User: The target is a YecA family protein from Methylococcales.

Target sequence: MTYQIINAIVVQSDAELSAGQAHGMATGMLCANEQAQSAQWLTELFQHATPLTDEDRATLMHLFEDTRSLLVSDDFEFDLLLPSDDALLSEQVEALTYWCQGFLLGVGFTHAASDLSREAGEILKDIVEFTKLDTEAEGEEDESDFMEITEYMRSAVLLLRSELNNKGER

Starting binder: NEEAISYLTLFEVHAWVIEGKNDPKELGNKKRMIKQLLHGFKNRYENLLEKGELDEDDEEIAEVFEDAIEYFEEELEEVNQ

Computed backbone of the complex, before any changes:
């Protein structure tokens, strides 16, 4: 799935929502509760508001289930849904801030909170800082920072999933 | 106790995100985030109360939810002005 395809669906249903926020929320929900349902995700994402076509709903549900599969995979194929490398750095950073905001919302209301370790809490606080990045990013140094943050996030997601779903899973 | 601390941490993390989001261009997204947070904390609060009798740990958890709801309701009112 590409960022553009998902973003077209999401923005059409809610102009203030983005593909980054949608995928971030899906990832956060699945990290906090591996049994999270795509129907719940769509309800929380769109707040009971905007009907999706059957085709668009199916596309979003496929993204959710693909994300579930990638999170349990041992081959490190999980990645954040962000604009391609051809996009402006400022657009990539903005999408990253929204991705992190969605992720925090997705984690925010799970019973897995009773198992929140100090390490998991500190990772979540790091992610809060990523929601505050300067979206007018440009230049080689800012590009390097962006790449470091996305590498950090791929690892952080897997660690948080392990921490938040520790009971009875392994 | 540990459950209440965990919910307090999540509340504080989200409060910190909201407090840092002051760009007028971000107002719509901030409002949307606050509404989502309110929805989530209210649902958990209602589910907790449906349990019937609350023990001491449950009452600590309920207090965290009450504090979070109050905070985000105040933020939503401020954003709507």

All structures and outcomes here are computed predictions, not assay measurements.

True or false: L37S is predicted to cost the binder some binding.

Expert: True, predicted binding drops. Leu37, on the binder's second helix, rests against the target's Leu105 and Phe109. With serine, the binder cannot be placed reliably, so lost hydrophobic contact is only a likely cause. The starting binder remains the template.

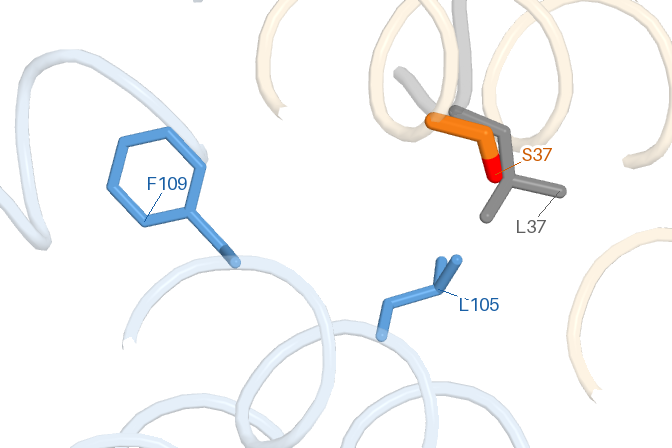
L37S beside target Leu105 and Phe109, with the old side chain gray, the new one orange and target residues blue. Dashes in these pictures mark polar contacts in a single prediction; the text follows the consensus of the predictions, so the two can differ.

User: What's the predicted effect of K21M?

Expert: Positive, and strongly so. Lys21, in a binder loop, hydrogen-bonds to target Gln101, which methionine only grazes. Binder Trp16 gains contact with target Lys125, while binder Arg32 loses a backbone bond to target Leu45. These contacts don't explain so large a gain. This mutant becomes the template.

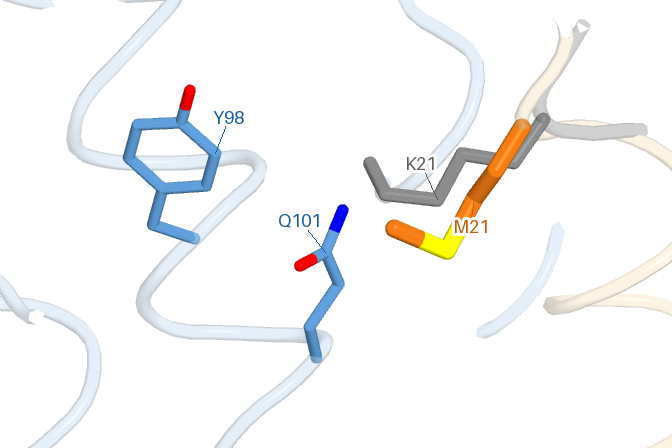
K21M with target Tyr98 and Gln101.

User: Does H39R tend to improve or spoil modelled binding?

Expert: It tends to improve it. His39, on the binder's second helix, only brushes target Glu44 and Gln47. Arginine, longer and positively charged, forms a salt bridge with Glu44, which probably accounts for the gain. The swap is kept.

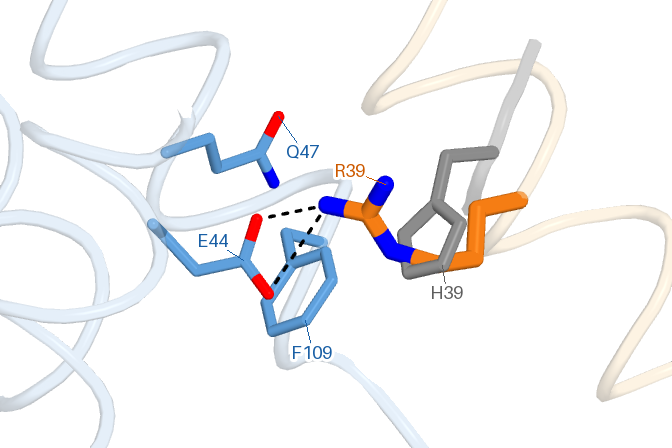
H39R with target Glu44, Gln47 and Phe109.

User: With N29L, would the binder be expected to hold on more firmly?

Expert: No, its predicted hold is far weaker. Asn29, on the binder's second helix, hydrogen-bonds to target Gln21 and Gln101. Leucine is similar in size but cannot make those bonds, and its glancing contacts apparently don't replace them. The template keeps asparagine.

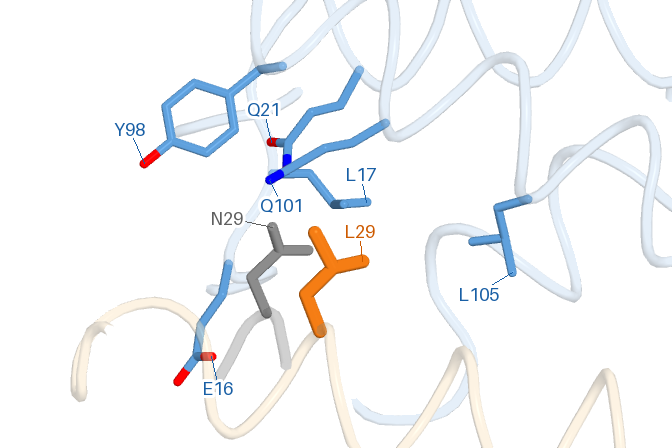
N29L with target Glu16, Leu17, Gln21 and Gln101.

User: How does Q36R look for binding?

Expert: Poor; predicted binding deteriorates sharply. Gln36, on the binder's second helix, hydrogen-bonds to both the backbone and side chain of target Glu44. Arginine keeps the backbone bond and makes a salt bridge, which looks favorable, though binder Leu10 loses contact with target Leu116. The contacts leave the size of the drop unexplained. Glutamine stays.

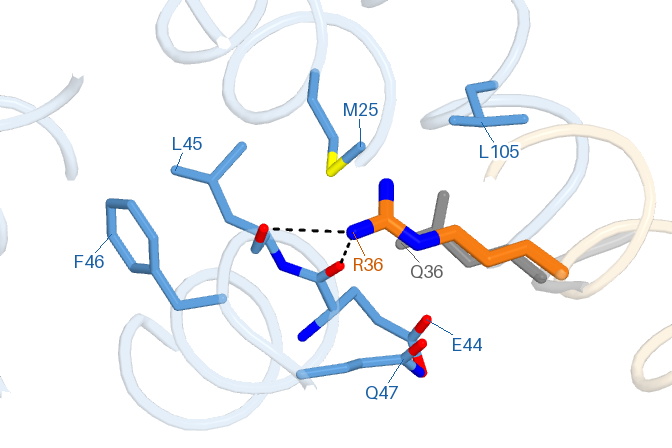
Q36R with target Glu44, Leu45 and Leu105.

User: True or false: H14Q would lower predicted binding.

Expert: True, and by a lot. His14, on the binder's first helix, lies against target Leu104 and hydrogen-bonds to its backbone. Glutamine only skims that area, suggesting that the ring supplies a fit that a flexible amide cannot. The template is unchanged.

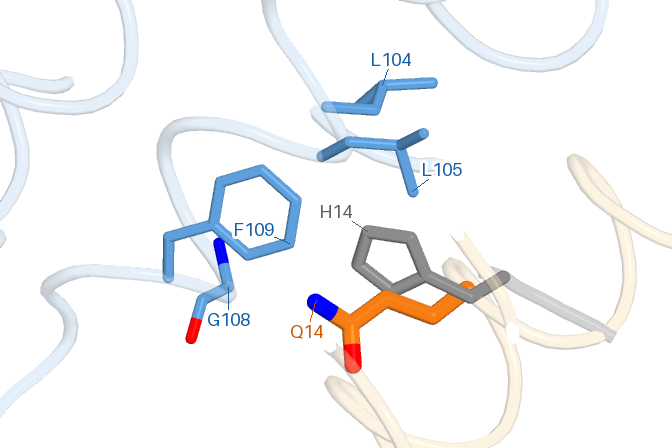
H14Q with target Leu104, Leu105 and Gly108.

User: What does W16E do to computed binding?

Expert: Positive. Trp16, on the binder's first helix, covers target Val128, Glu129 and Lys132. Glutamate still touches Val128 and adds a salt bridge to Lys132, which seems to outweigh repulsion from nearby Glu129. The swap joins the template.

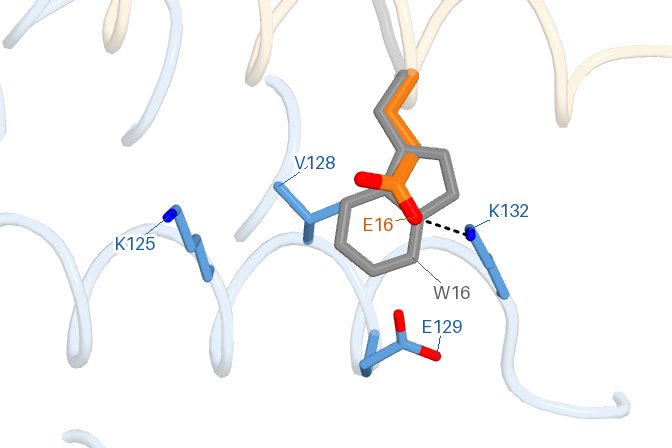
W16E with target Val128, Glu129 and Lys132.

User: Is G40M predicted to improve binding or spoil it?

Expert: To improve it. Gly40, on the binder's second helix, has no lasting contact with the target, whereas methionine reaches target Gly108 and Phe109. Added hydrophobic contact is the likely benefit, and methionine also generally suits a helix better than glycine. This mutant is the new template.

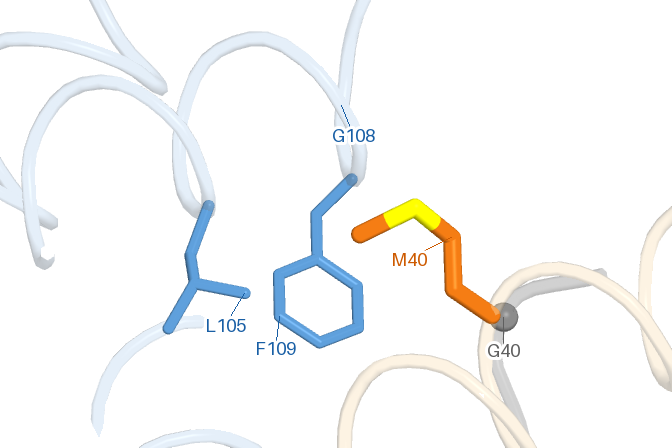
G40M with target Leu105, Gly108 and Phe109.

User: Would M33Y give a firmer modelled grip?

Expert: No, about as firm as before. Met33, on the binder's second helix, sits against target Gln101 and Leu105, and tyrosine does likewise. The site appears to accommodate a ring without rewarding it, so methionine stays.

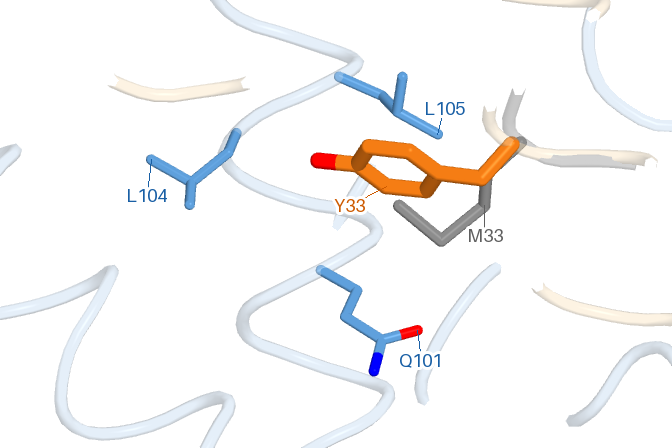
M33Y with target Gln101, Leu104 and Leu105.

User: How does R44N look?

Expert: Unremarkable, with predicted binding essentially unchanged. Arg44, on the binder's second helix, hydrogen-bonds to the backbone of target Gly108 and His111. The shorter asparagine makes no persistent contact, so those bonds apparently add little. The template retains arginine.

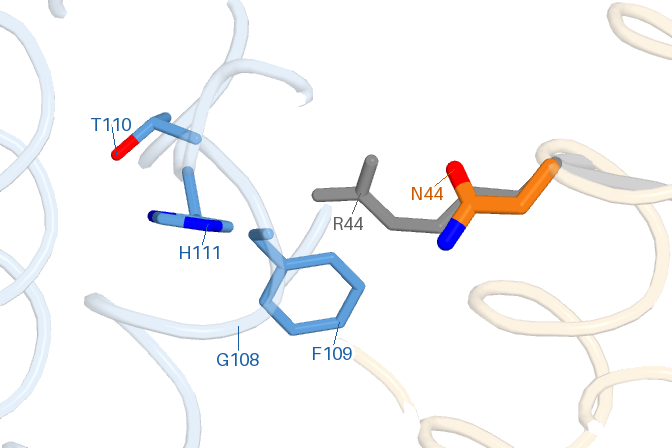
R44N with target Gly108, Phe109 and His111.

User: True or false: R39W is expected to sacrifice some binding.

Expert: False; predicted binding is retained. Binder Arg39 pairs with target Glu44 and hydrogen-bonds to target Gln47. Tryptophan instead hydrogen-bonds to target Glu44 and His48 and leans on the latter, while binder Arg32 gains a salt bridge to target Asp14. Both arginine and tryptophan engage Glu44 where histidine hardly does, so that may matter more than charge. Arginine stays.

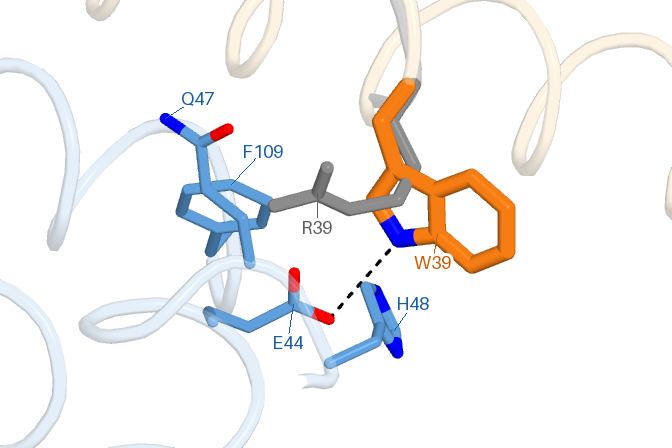
R39W with target Glu44, Gln47 and His48.

User: What's the predicted effect of L10E?

Expert: Negative. Leu10, on the binder's first helix, nestles against target His111. Glutamate hydrogen-bonds to that histidine, but binder His14 and Arg44 lose backbone bonds to target Leu104 and His111, respectively. A charge here may unsettle the neighboring fit. The swap is dropped.

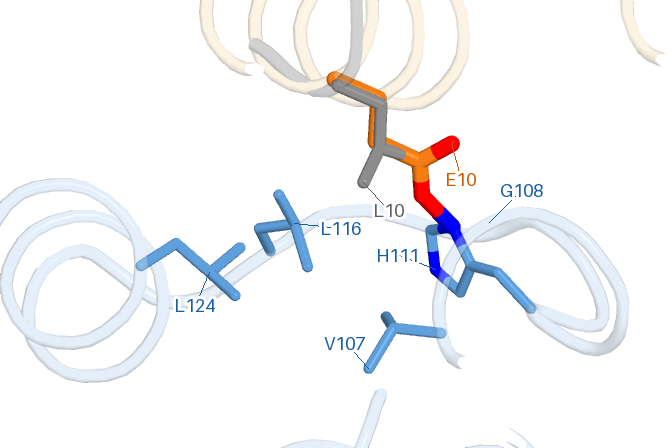
L10E with target Val107, His111, Leu116 and Leu124.

User: Does V17R tend to help or harm binding in the predictions?

Expert: It harms it badly. Val17, on the binder's first helix, meets target Val128. Arginine reaches target Gln101 and Thr131 instead, bonding to the latter's backbone, and binder Glu26 loses its contacts with target Tyr98. A long, charged side chain probably fits poorly in this nonpolar spot. Valine stays.

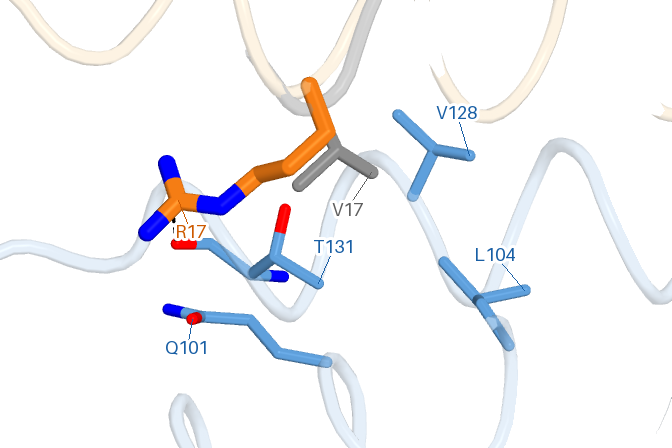
V17R with target Gln101, Val128 and Thr131.

User: With N29Y, would the modelled binder hold on more tightly?

Expert: No, less tightly. Tyrosine lies against target Glu16, Leu17, Gln21 and Tyr98, but gives up binder Asn29's hydrogen bonds to target Gln21 and Gln101. As with leucine, losing them is the likely cost, perhaps cushioned here by the added packing. The template keeps asparagine.

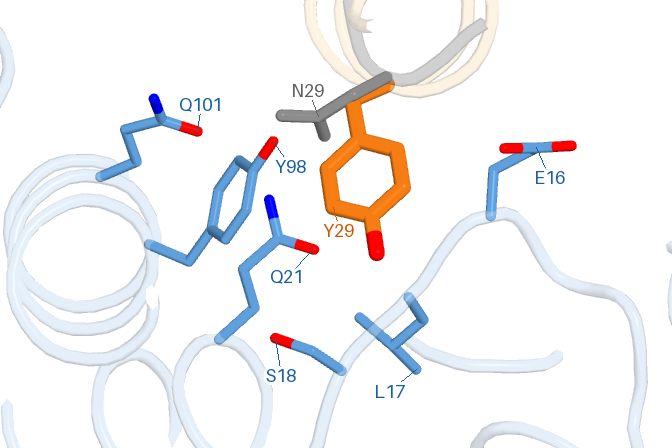
N29Y with target Glu16, Leu17, Gln21, Tyr98 and Gln101.

User: How does E3D look for binding?

Expert: Neutral; predicted binding is about the same. Glu3, at the start of the binder's first helix, touches target Ser114 and bonds to it backbone to backbone. Aspartate also bonds to that backbone and adds contact with target Ala113, so side-chain length seems to matter little. The swap isn't kept.

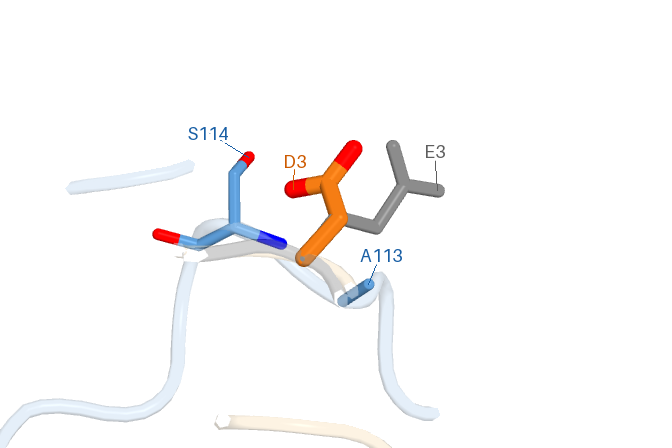
E3D with target Ala113 and Ser114.

User: Which design comes out best, and what does this target want?

Expert: The best carries W16E+K21M+H39R+G40M. It is predicted to bind far better than the start, with a confidently modelled interface.

Its sequence: NEEAISYLTLFEVHAEVIEGMNDPKELGNKKRMIKQLLRMFKNRYENLLEKGELDEDDEEIAEVFEDAIEYFEEELEEVNQ

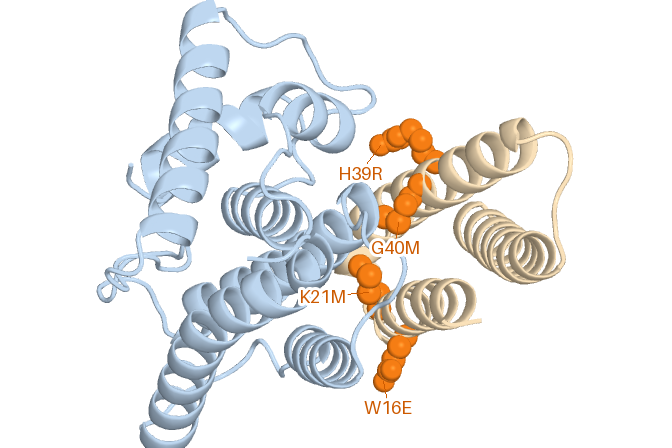
The final complex, with the target pale blue, the binder pale orange and the side chains changed by W16E+K21M+H39R+G40M as orange spheres.

The predictions favor a nonpolar core across both binder helices: Leu10 against target His111, compact Val17 against target Val128, and Leu37 and Met40 over target Leu105, Gly108 and Phe109. Methionine is also strongly preferred to lysine at binder loop position 21, for unclear reasons.

Around that core, they favor particular polar partners: binder His14 for the backbone of target Leu104, binder Asn29 for target Gln21 and Gln101, binder Glu16 for target Lys132, and binder Gln36 and Arg39 or Trp39 for target Glu44. Binder positions 3, 33 and 44 tolerate the swaps tried.

On the binder, they argue against serine at 37, glutamate at 10, glutamine at 14, arginine at 17 or 36, and trading Asn29's hydrogen bonds for nonpolar or aromatic contact.